Edits to a minibinder against a polyhydroxyalkanoic acid system protein

The target was a polyhydroxyalkanoic acid system protein from Xanthobacteraceae.

Target sequence: MAPPLTVSVPHKLGREEAVRRLQQGTSLLREKFGNQVQILEETWVDSNLDFRIAAMGQQASGKIEVADDQVNLAVELPYLLHLAGTKIKEMVQKQGALLLEKK

Starting binder sequence: SNNEERRARALFQMEPVRIVLYPVDKRTAQLRAEAASGGGMPPEEIRRRLEELARWRRQLLEELRRLREEAEAASN

Predicted starting complex, target first:
């Protein structure tokens, strides 16, 4: 099994606002990606999210931990998506930074 | 307008597909080279992985074609 993809995104929102942004962001990403992404599981416990998604004929699962000054993501990618893991990490980092940008 | 949004969404959705196609093709080439050199992976396993990559590649290319057609239709 390949190791999980890990991403850390710093932020200045504070934990509660970051959670609110992530909750809105998953809905916006689903709307934006349409049929490319299906959220199979989204379970929040406090500031931690367990998720499972289907994309491009593959499934991925992971966890998000929201802290006061950063968001930590760990994703288990199936073999075929792992082949693109570096690029997926880059995309997640960029989109996460945009989502958590203070305005 | 609705058409501008549909076109933009289709174009946006093409990028993740392109991102995955590159490493799929790179891995395919690696496995073909391994098969030719008689490397460590058993030939049947190489063939199975090549078949999986080919199926996925066809699906990705079909998705790109669909998205391009949707973007083009939204330009009407």
């Amino acid at each position: 099994m390949a190791p999980p993809l890990t991403v850390s995104v710093p932020h200045k929102l504070g934990r509660e606002e970051a959670v609110r942004r992530l909750q809105q962001g998953t809905s916006l990403l689903r709307e934006k990606f349409g049929n490319q992404v299906q959220i199979l599981e989204e379970t929040w416990v406090d500031s931690n999210l367990d998720f499972r998604i289907a994309a491009m004929g593959q499934q991925a699962s992971g966890k998000i931990e929201v802290a006061d000054d950063q968001v930590n993501l760990a994703v288990e990618l199936p073999y075929l998506l792992h082949l693109a893991g570096t690029k997926i990490k880059e995309m997640v980092q960029k989109q996460g930074a945009l989502l958590l940008e203070k305005k | 307008s609705n058409n501008e949004e549909r076109r933009a969404r289709a174009l946006f959705q093409m990028e993740p597909v392109r991102i995955v196609l590159y490493p799929v093709d790179k891995r395919t080439a690696q496995l073909r080279a391994e098969a030719a050199s008689g490397g460590g992976m058993p030939p049947e396993e190489i063939r199975r992985r090549l078949e999986e990559l080919a199926r996925w590649r066809r699906q990705l290319l079909e998705e790109l074609r669909r998205l391009r057609e949707e973007a083009e239709a939204a330009s009407n």

All structures and outcomes were computed: a prediction, not an assay, decided each comparison.

The L60R mutant was predicted to bind the target more weakly than the starting design, which remained the baseline. Leu60, on the binder's second helix, had only grazed target Met56, and with arginine there the binder could not be placed reliably. A long, charged side chain may have been a poor neighbour for the nonpolar methionine.

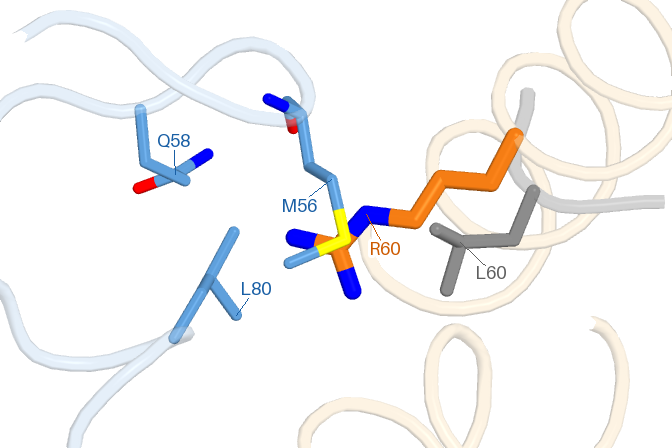
L60R laid onto the earlier pose near target Met56, Gln58 and Leu80, with the old side chain gray, the new one orange and target residues blue. Only one of the repeated predictions is pictured each time, with dashes for its possible hydrogen bonds; the discussion ignores those that don't recur across predictions.

V17L, when compared with the baseline, produced equivalent predicted binding and was not kept. On the binder's first helix, Val17 had lightly touched target Gln36 and Met56. The longer leucine packed against Met56, but this closer nonpolar contact brought no evident benefit.

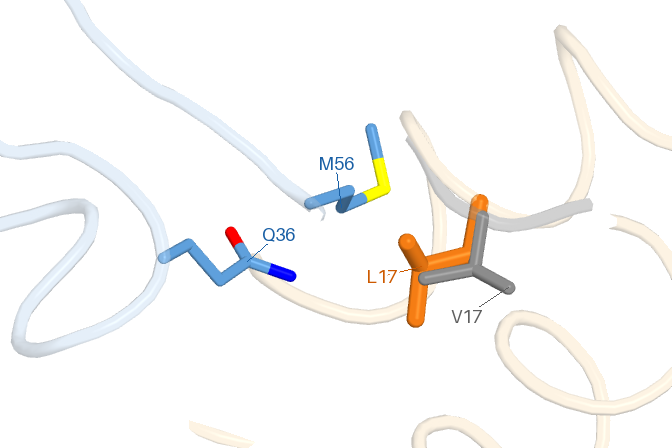
V17L beside target Gln36 and Met56.

Computed affinity following R9G/R49K turned out lower. Binder Arg9, on the first helix, had brushed target Glu31 and Lys32, and binder Arg49, on the second, had brushed target Tyr79. The mutant had no dependable pose, which such marginal contacts did not explain. Glycine may have loosened the helix, but neither edit was tested alone.

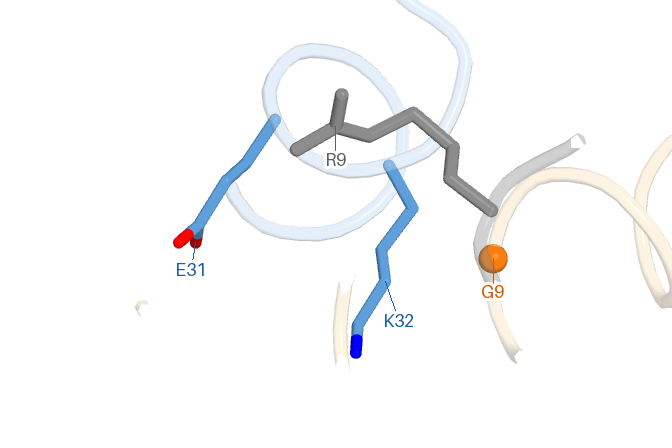
R9G beside target Glu31 and Lys32.

With W56H, binding was expected to stay level with the baseline, and the edit was set aside. Trp56, on the binder's second helix, had hydrogen-bonded to the backbone of target Met56 and rested against Gln58, Leu80 and Leu81. The smaller histidine kept the hydrogen bond and the Gln58 contact but lost both leucines, while binder Pro16 gained a contact with target Met56. A ring able to donate a hydrogen bond seemed sufficient here, without the full bulk of tryptophan.

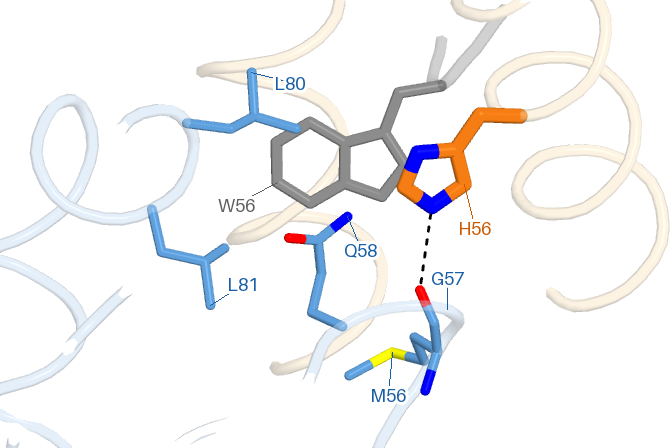
W56H with target Met56, Gly57, Gln58, Leu80 and Leu81.

All told, the R9W/Q13V mutant was modelled as binding more weakly. Gln13, on the binder's first helix, had hydrogen-bonded to the backbone of target Lys32 and Phe33, packed against Phe33 and Gln36, and bonded to Gln36 through its own backbone. No trustworthy pose emerged for the mutant. Valine cannot make side-chain hydrogen bonds, a plausible cause, although the bulky tryptophan replacing binder Arg9 may also have contributed.

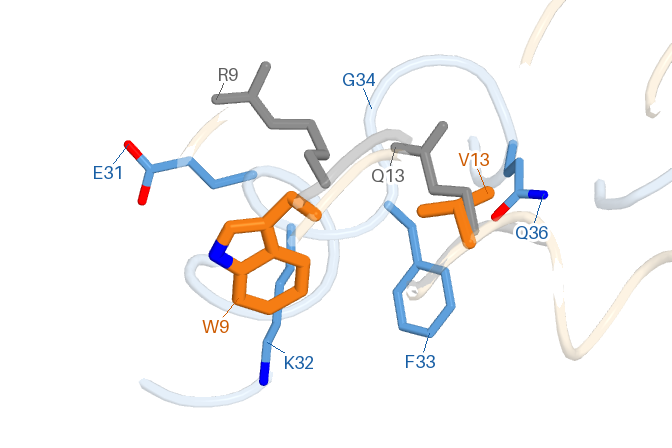
R9W/Q13V laid onto the earlier pose, with target Glu31, Lys32, Phe33, Gly34 and Gln36.

R27F/R49F produced looser predicted binding than the baseline. Arg27, on the binder's first helix, had hydrogen-bonded to target Tyr79 and lain against Leu83, whereas binder Arg49 scarcely reached that tyrosine. With both changed to phenylalanine, the binder's position became uncertain. The loss of a hydrogen-bond donor or the exposure of two hydrophobic rings could have been responsible.

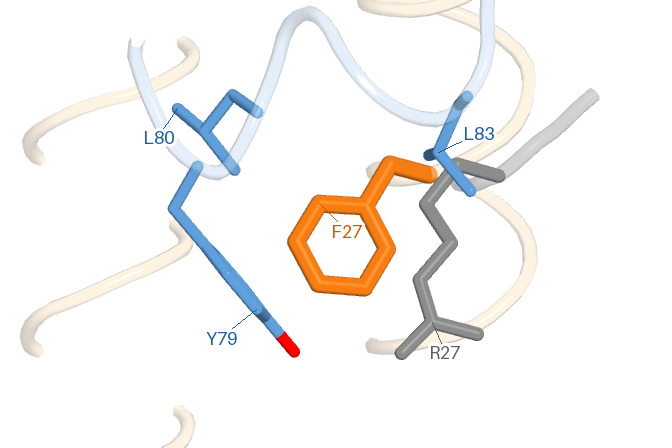
R27F beside target Tyr79, Leu80 and Leu83.

Predicted affinity after L67E was lower. Leu67, on the binder's second helix, had made only glancing contact with target Gln36, too little to explain why the mutant lacked a reliable pose. Glutamate may instead have disturbed the packing between the binder's own helices.

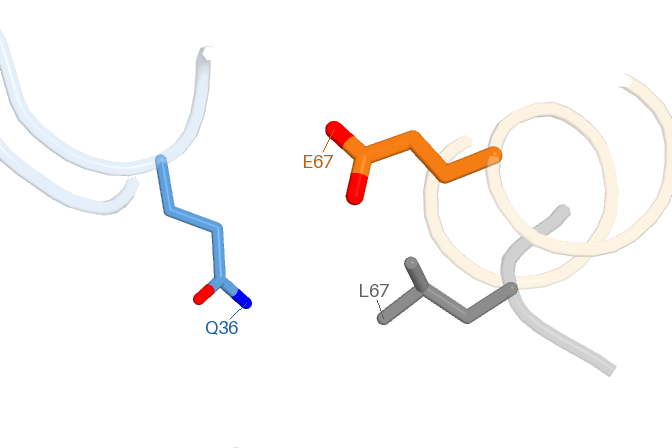
L67E laid onto the earlier pose near target Gln36.

With R27I/W56D, binding was expected to decrease relative to the baseline. The mutant could not be positioned with confidence. Isoleucine could not reproduce the hydrogen bond from binder Arg27 to target Tyr79, and aspartate offered neither a donor for the target Met56 backbone nor a ring to lie against Gln58, Leu80 and Leu81. Either loss might have accounted for the result.

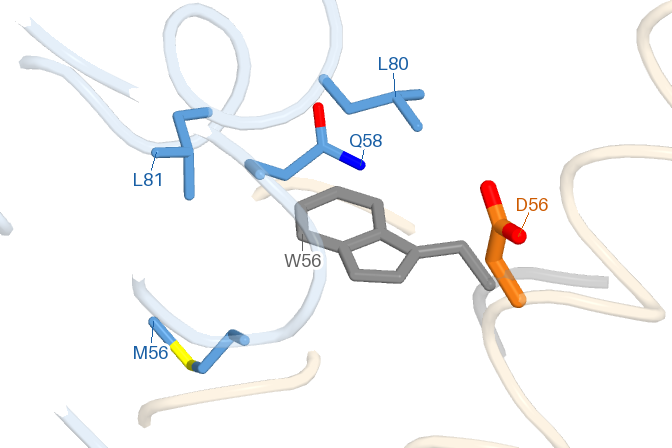
W56D laid onto the earlier pose, with target Met56, Gln58, Leu80 and Leu81.

The F12L/P23A mutant was predicted to bind far more strongly and became the baseline. Both edits lay on the binder's first helix. Leu12 kept the contacts that phenylalanine had made with target Lys32 and Phe33, while Ala23 sat against target Leu80, where proline had met Leu83 and Ala84. New packing appeared nearby, with binder Tyr22, Lys26 and Arg27 meeting target Lys87, Leu83 and Tyr79, respectively. Proline interrupts helical hydrogen bonding, so alanine may have let this stretch lie more evenly along the target, although the share of each edit was not isolated.

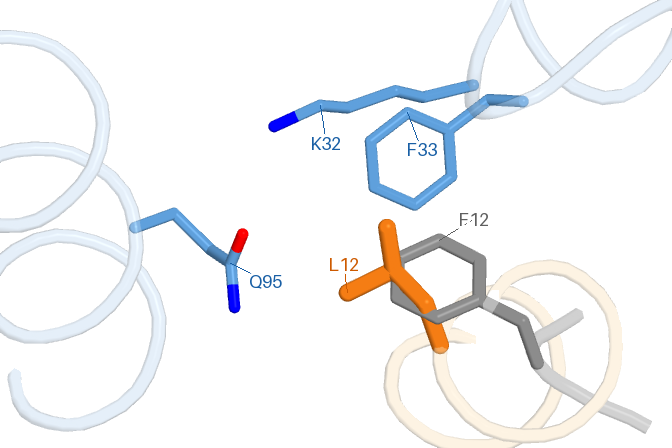
F12L with target Lys32, Phe33 and Gln95.

R9D, compared with the new baseline, gave equivalent computed binding and was not carried forward. Where arginine had hardly touched the target, binder Asp9 packed against target Lys32 and formed a salt bridge with it. Binder Glu5 also paired with that lysine, while binder Leu12 lost contact with it. Exposed salt bridges compete with water, and any gain may have been offset by the lost packing.

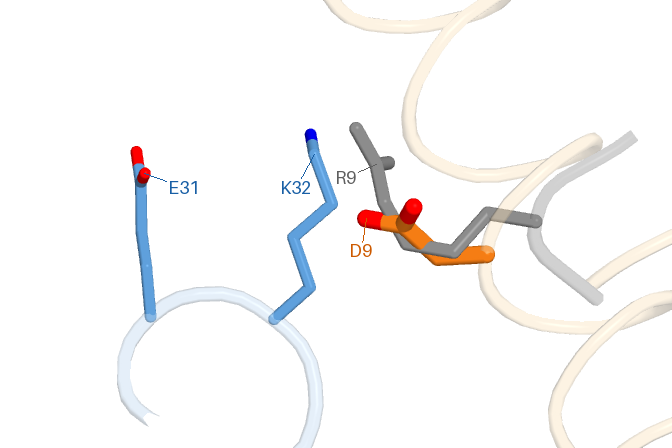
R9D beside target Glu31 and Lys32.

Modelled affinity following Q30M/L67M turned out lower. On the binder's first helix, Met30 retained the packing of Gln30 against target Leu83 but not its hydrogen bond to Tyr79. Binder Met67, like the leucine before it, only skimmed target Gln36. Further away, binder Leu12 left target Lys32 and Phe33, and binder Gln13 lost its backbone bond to target Gln36. The result was consistent with a useful polar contact at position 30, though either edit could have caused it.

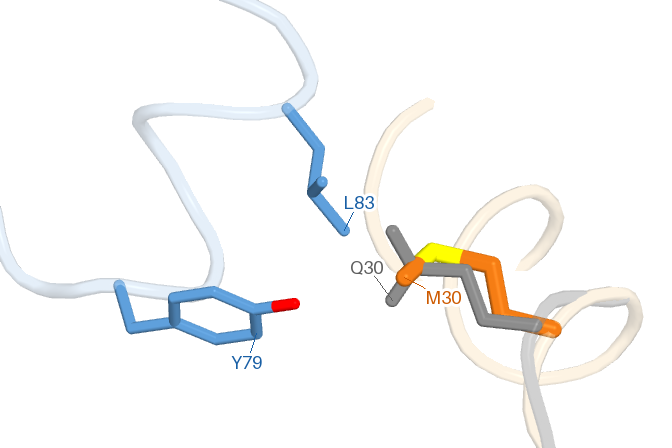
Q30M beside target Tyr79 and Leu83.

With E15V/I19N, binding was expected to fall far below the baseline. In the middle of the binder's first helix, Glu15 had rested on target Met91, and Ile19 on target Lys87, Ile88 and Met91. The mutant adopted a different pose, in which Val15 had no consistent partner and Asn19 hydrogen-bonded to target Ser8. A small polar amide probably suited this largely hydrophobic patch poorly, although the two edits were not separated.

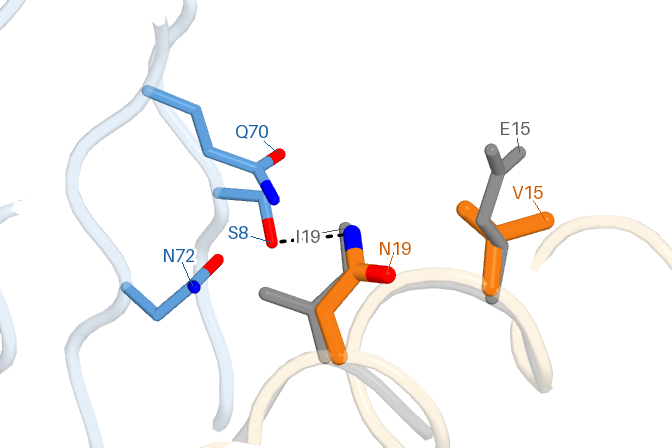
E15V/I19N, with the old binder laid onto the new pose near target Ser8, Gln70 and Asn72.

All told, the Q13G/Y22L mutant was predicted to bind much more weakly. Binder Gly13 kept the backbone bond to target Gln36 but gave up glutamine's hydrogen bond to the Lys32 backbone and its packing against Phe33 and Gln36. Binder Tyr22 had lain across target Ala84 and Lys87, whereas Leu22 made no lasting contact. The pose shifted, and despite some new contacts elsewhere, binder Ile19 left target Ile88 and Met91. Both original side chains may have helped hold the helix in register.

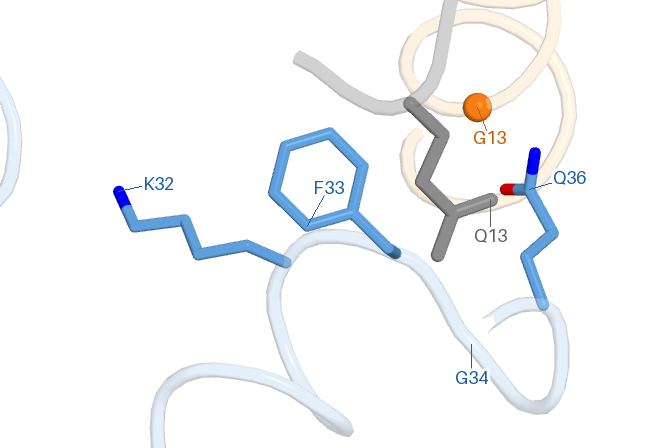
Q13G with target Lys32, Phe33, Gly34 and Gln36.

Y22L/R27V produced far looser computed binding than the baseline. Binder Leu22 again found no stable partner, and Val27 reached only target Leu83, where arginine had spanned Tyr79, Leu80 and Leu83. The binder's second helix gained contacts with target Leu80 and Met56, but binder Ile19 lost target Lys87 and Ile88, and binder Ala23 lost target Leu80. Gains on the second helix apparently could not compensate for losses along the first.

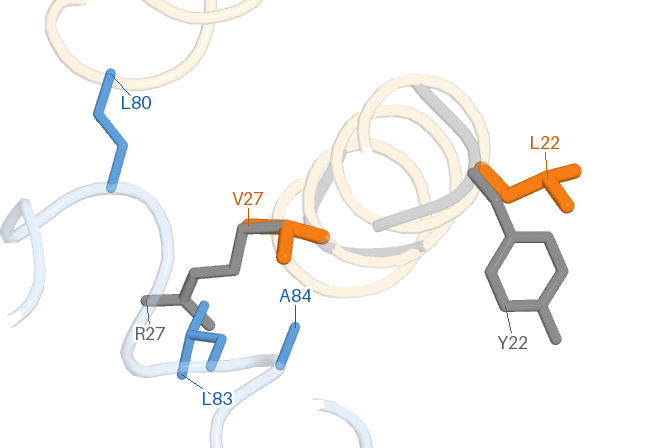
Y22L/R27V, with the old binder laid onto the new pose near target Leu80, Leu83 and Ala84.

Predicted affinity following L12M/R27W was much lower. Binder Met12 kept leucine's contact with target Lys32 but lost Phe33. Binder Trp27 covered the same target residues as arginine and added a hydrogen bond to the backbone of target Leu80, while binder Gln30 lost target Leu83. These modest changes did not readily explain so large a drop.

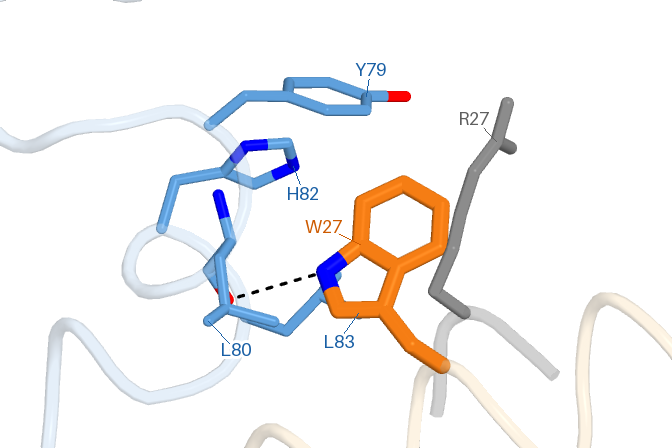
R27W with target Tyr79, Leu80, His82 and Leu83.

With R9I/K26Q, binding was expected to increase, and this mutant became the baseline. Binder Ile9 packed against target Lys32 and Phe33, where arginine had been peripheral, and binder Gln26 kept lysine's contact with target Leu83. Binder Glu5 gained a salt bridge to target Lys32 and binder Gln13 a hydrogen bond to target Asn35, while binder Leu12 and Pro16 released target Lys32 and Phe33, respectively. Nonpolar cover for the phenylalanine and less positive charge near the target's lysines may both have helped, but neither edit could be credited alone.

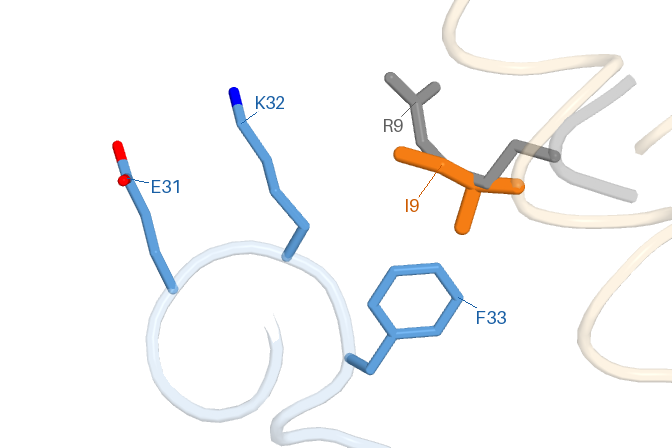
R9I with target Glu31, Lys32 and Phe33.

The W56Y mutant was modelled as binding more strongly and replaced the baseline. By this stage binder Trp56 packed against target Gln58 and Leu80 without its original hydrogen bond. Tyrosine stayed against Leu80 and hydrogen-bonded to both Gln58 and the backbone of target Met56. A hydroxyl-bearing ring appeared to suit this partly polar site, combining hydrogen bonds with the leucine contact that histidine had lacked in an earlier background.

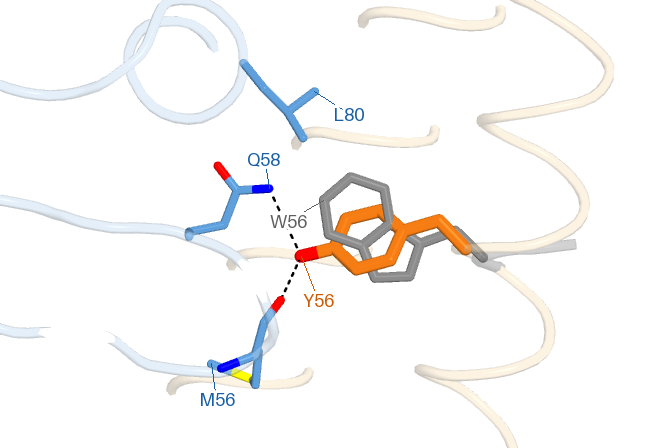
W56Y with target Met56, Gln58 and Leu80.

A23F/R27W, when compared with that baseline, produced far looser predicted binding. Binder Ala23 had fitted against target Leu80, and binder Arg27 against target Tyr79, Leu80 and Leu83, but the mutant yielded no credible pose. Two large rings a helical turn apart probably crowded this surface. R27W had also been part of an earlier large loss, so phenylalanine alone could not be blamed.

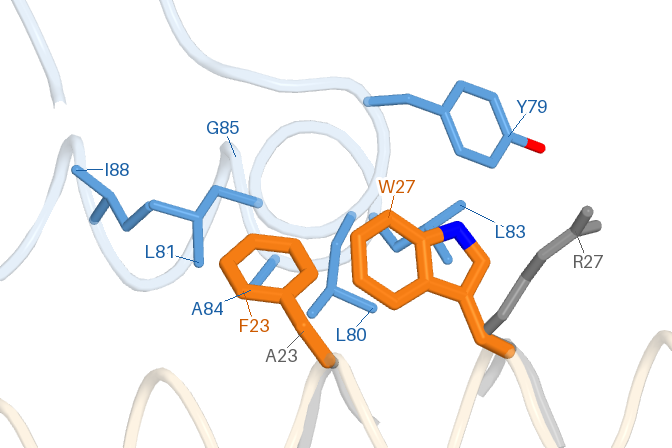
A23F/R27W laid onto the earlier pose, with target residues including Tyr79, Leu80, Leu81, Leu83 and Ala84.

Computed affinity following R66M turned out essentially unchanged, and the baseline stood. Arg66, on the binder's second helix, had only just reached target Asn35, and methionine made no persistent contact. The position appeared to contribute little to the interface.

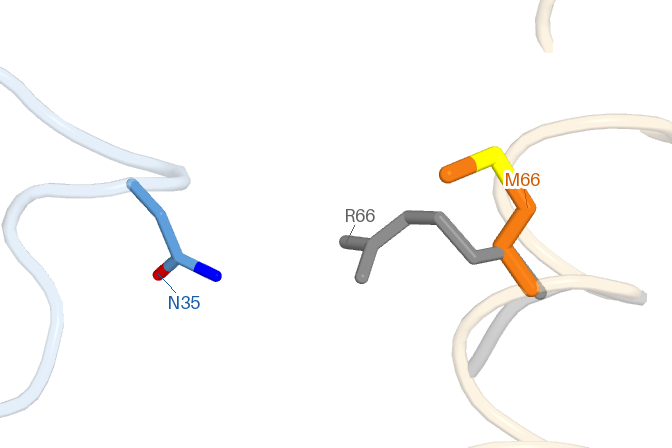
R66M near target Asn35.

The best design overall carried R9I/F12L/P23A/K26Q/W56Y. It was predicted to bind far more strongly than the starting design, and its interface was modelled with confidence.

Final binder sequence: SNNEERRAIALLQMEPVRIVLYAVDQRTAQLRAEAASGGGMPPEEIRRRLEELARYRRQLLEELRRLREEAEAASN

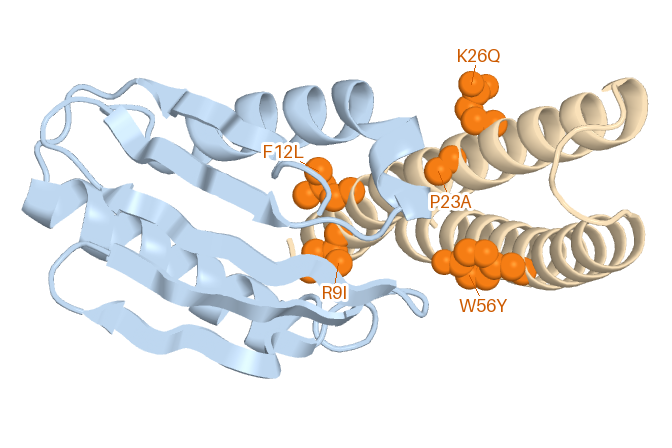
The final complex, with the target pale blue, the binder pale orange and the side chains that differ from the start shown as orange spheres.

Taken together, the predictions favored a binder whose first helix carried most of the interface. At one end they favored aliphatic side chains, Ile9 and Leu12, against target Phe33, with binder Gln13 hydrogen-bonding to the target loop at Asn35 and Gln36. In the middle, the binder's nonpolar Pro16 and Ile19 met target Met91, with Ile19 also covering Lys87 and Ile88. Binder Val17 and Val20 met target Met56, and the ring of binder Tyr22 lay over target Ala84 and Lys87. At the other end, the target's Tyr79, Leu80 and Leu83 were best matched by a small, helix-forming Ala23 and the long polar side chains of Gln26, Arg27 and Gln30. On the second helix the predictions favored tyrosine at position 56, able both to pack and to hydrogen-bond, and this was the only gain traced to a single edit.

The predictions disfavored charged replacements for binder Leu60 and Leu67. On the less direct evidence of paired edits, they also disfavored removing the amide of Gln13 or Gln30, making position 19 polar, replacing Tyr22 with leucine, placing a large ring at 23, exchanging Arg27 for a hydrophobic residue, or putting aspartate at 56. Adding salt bridges to target Lys32 or extra packing from binder position 17 was not in itself enough to raise predicted affinity.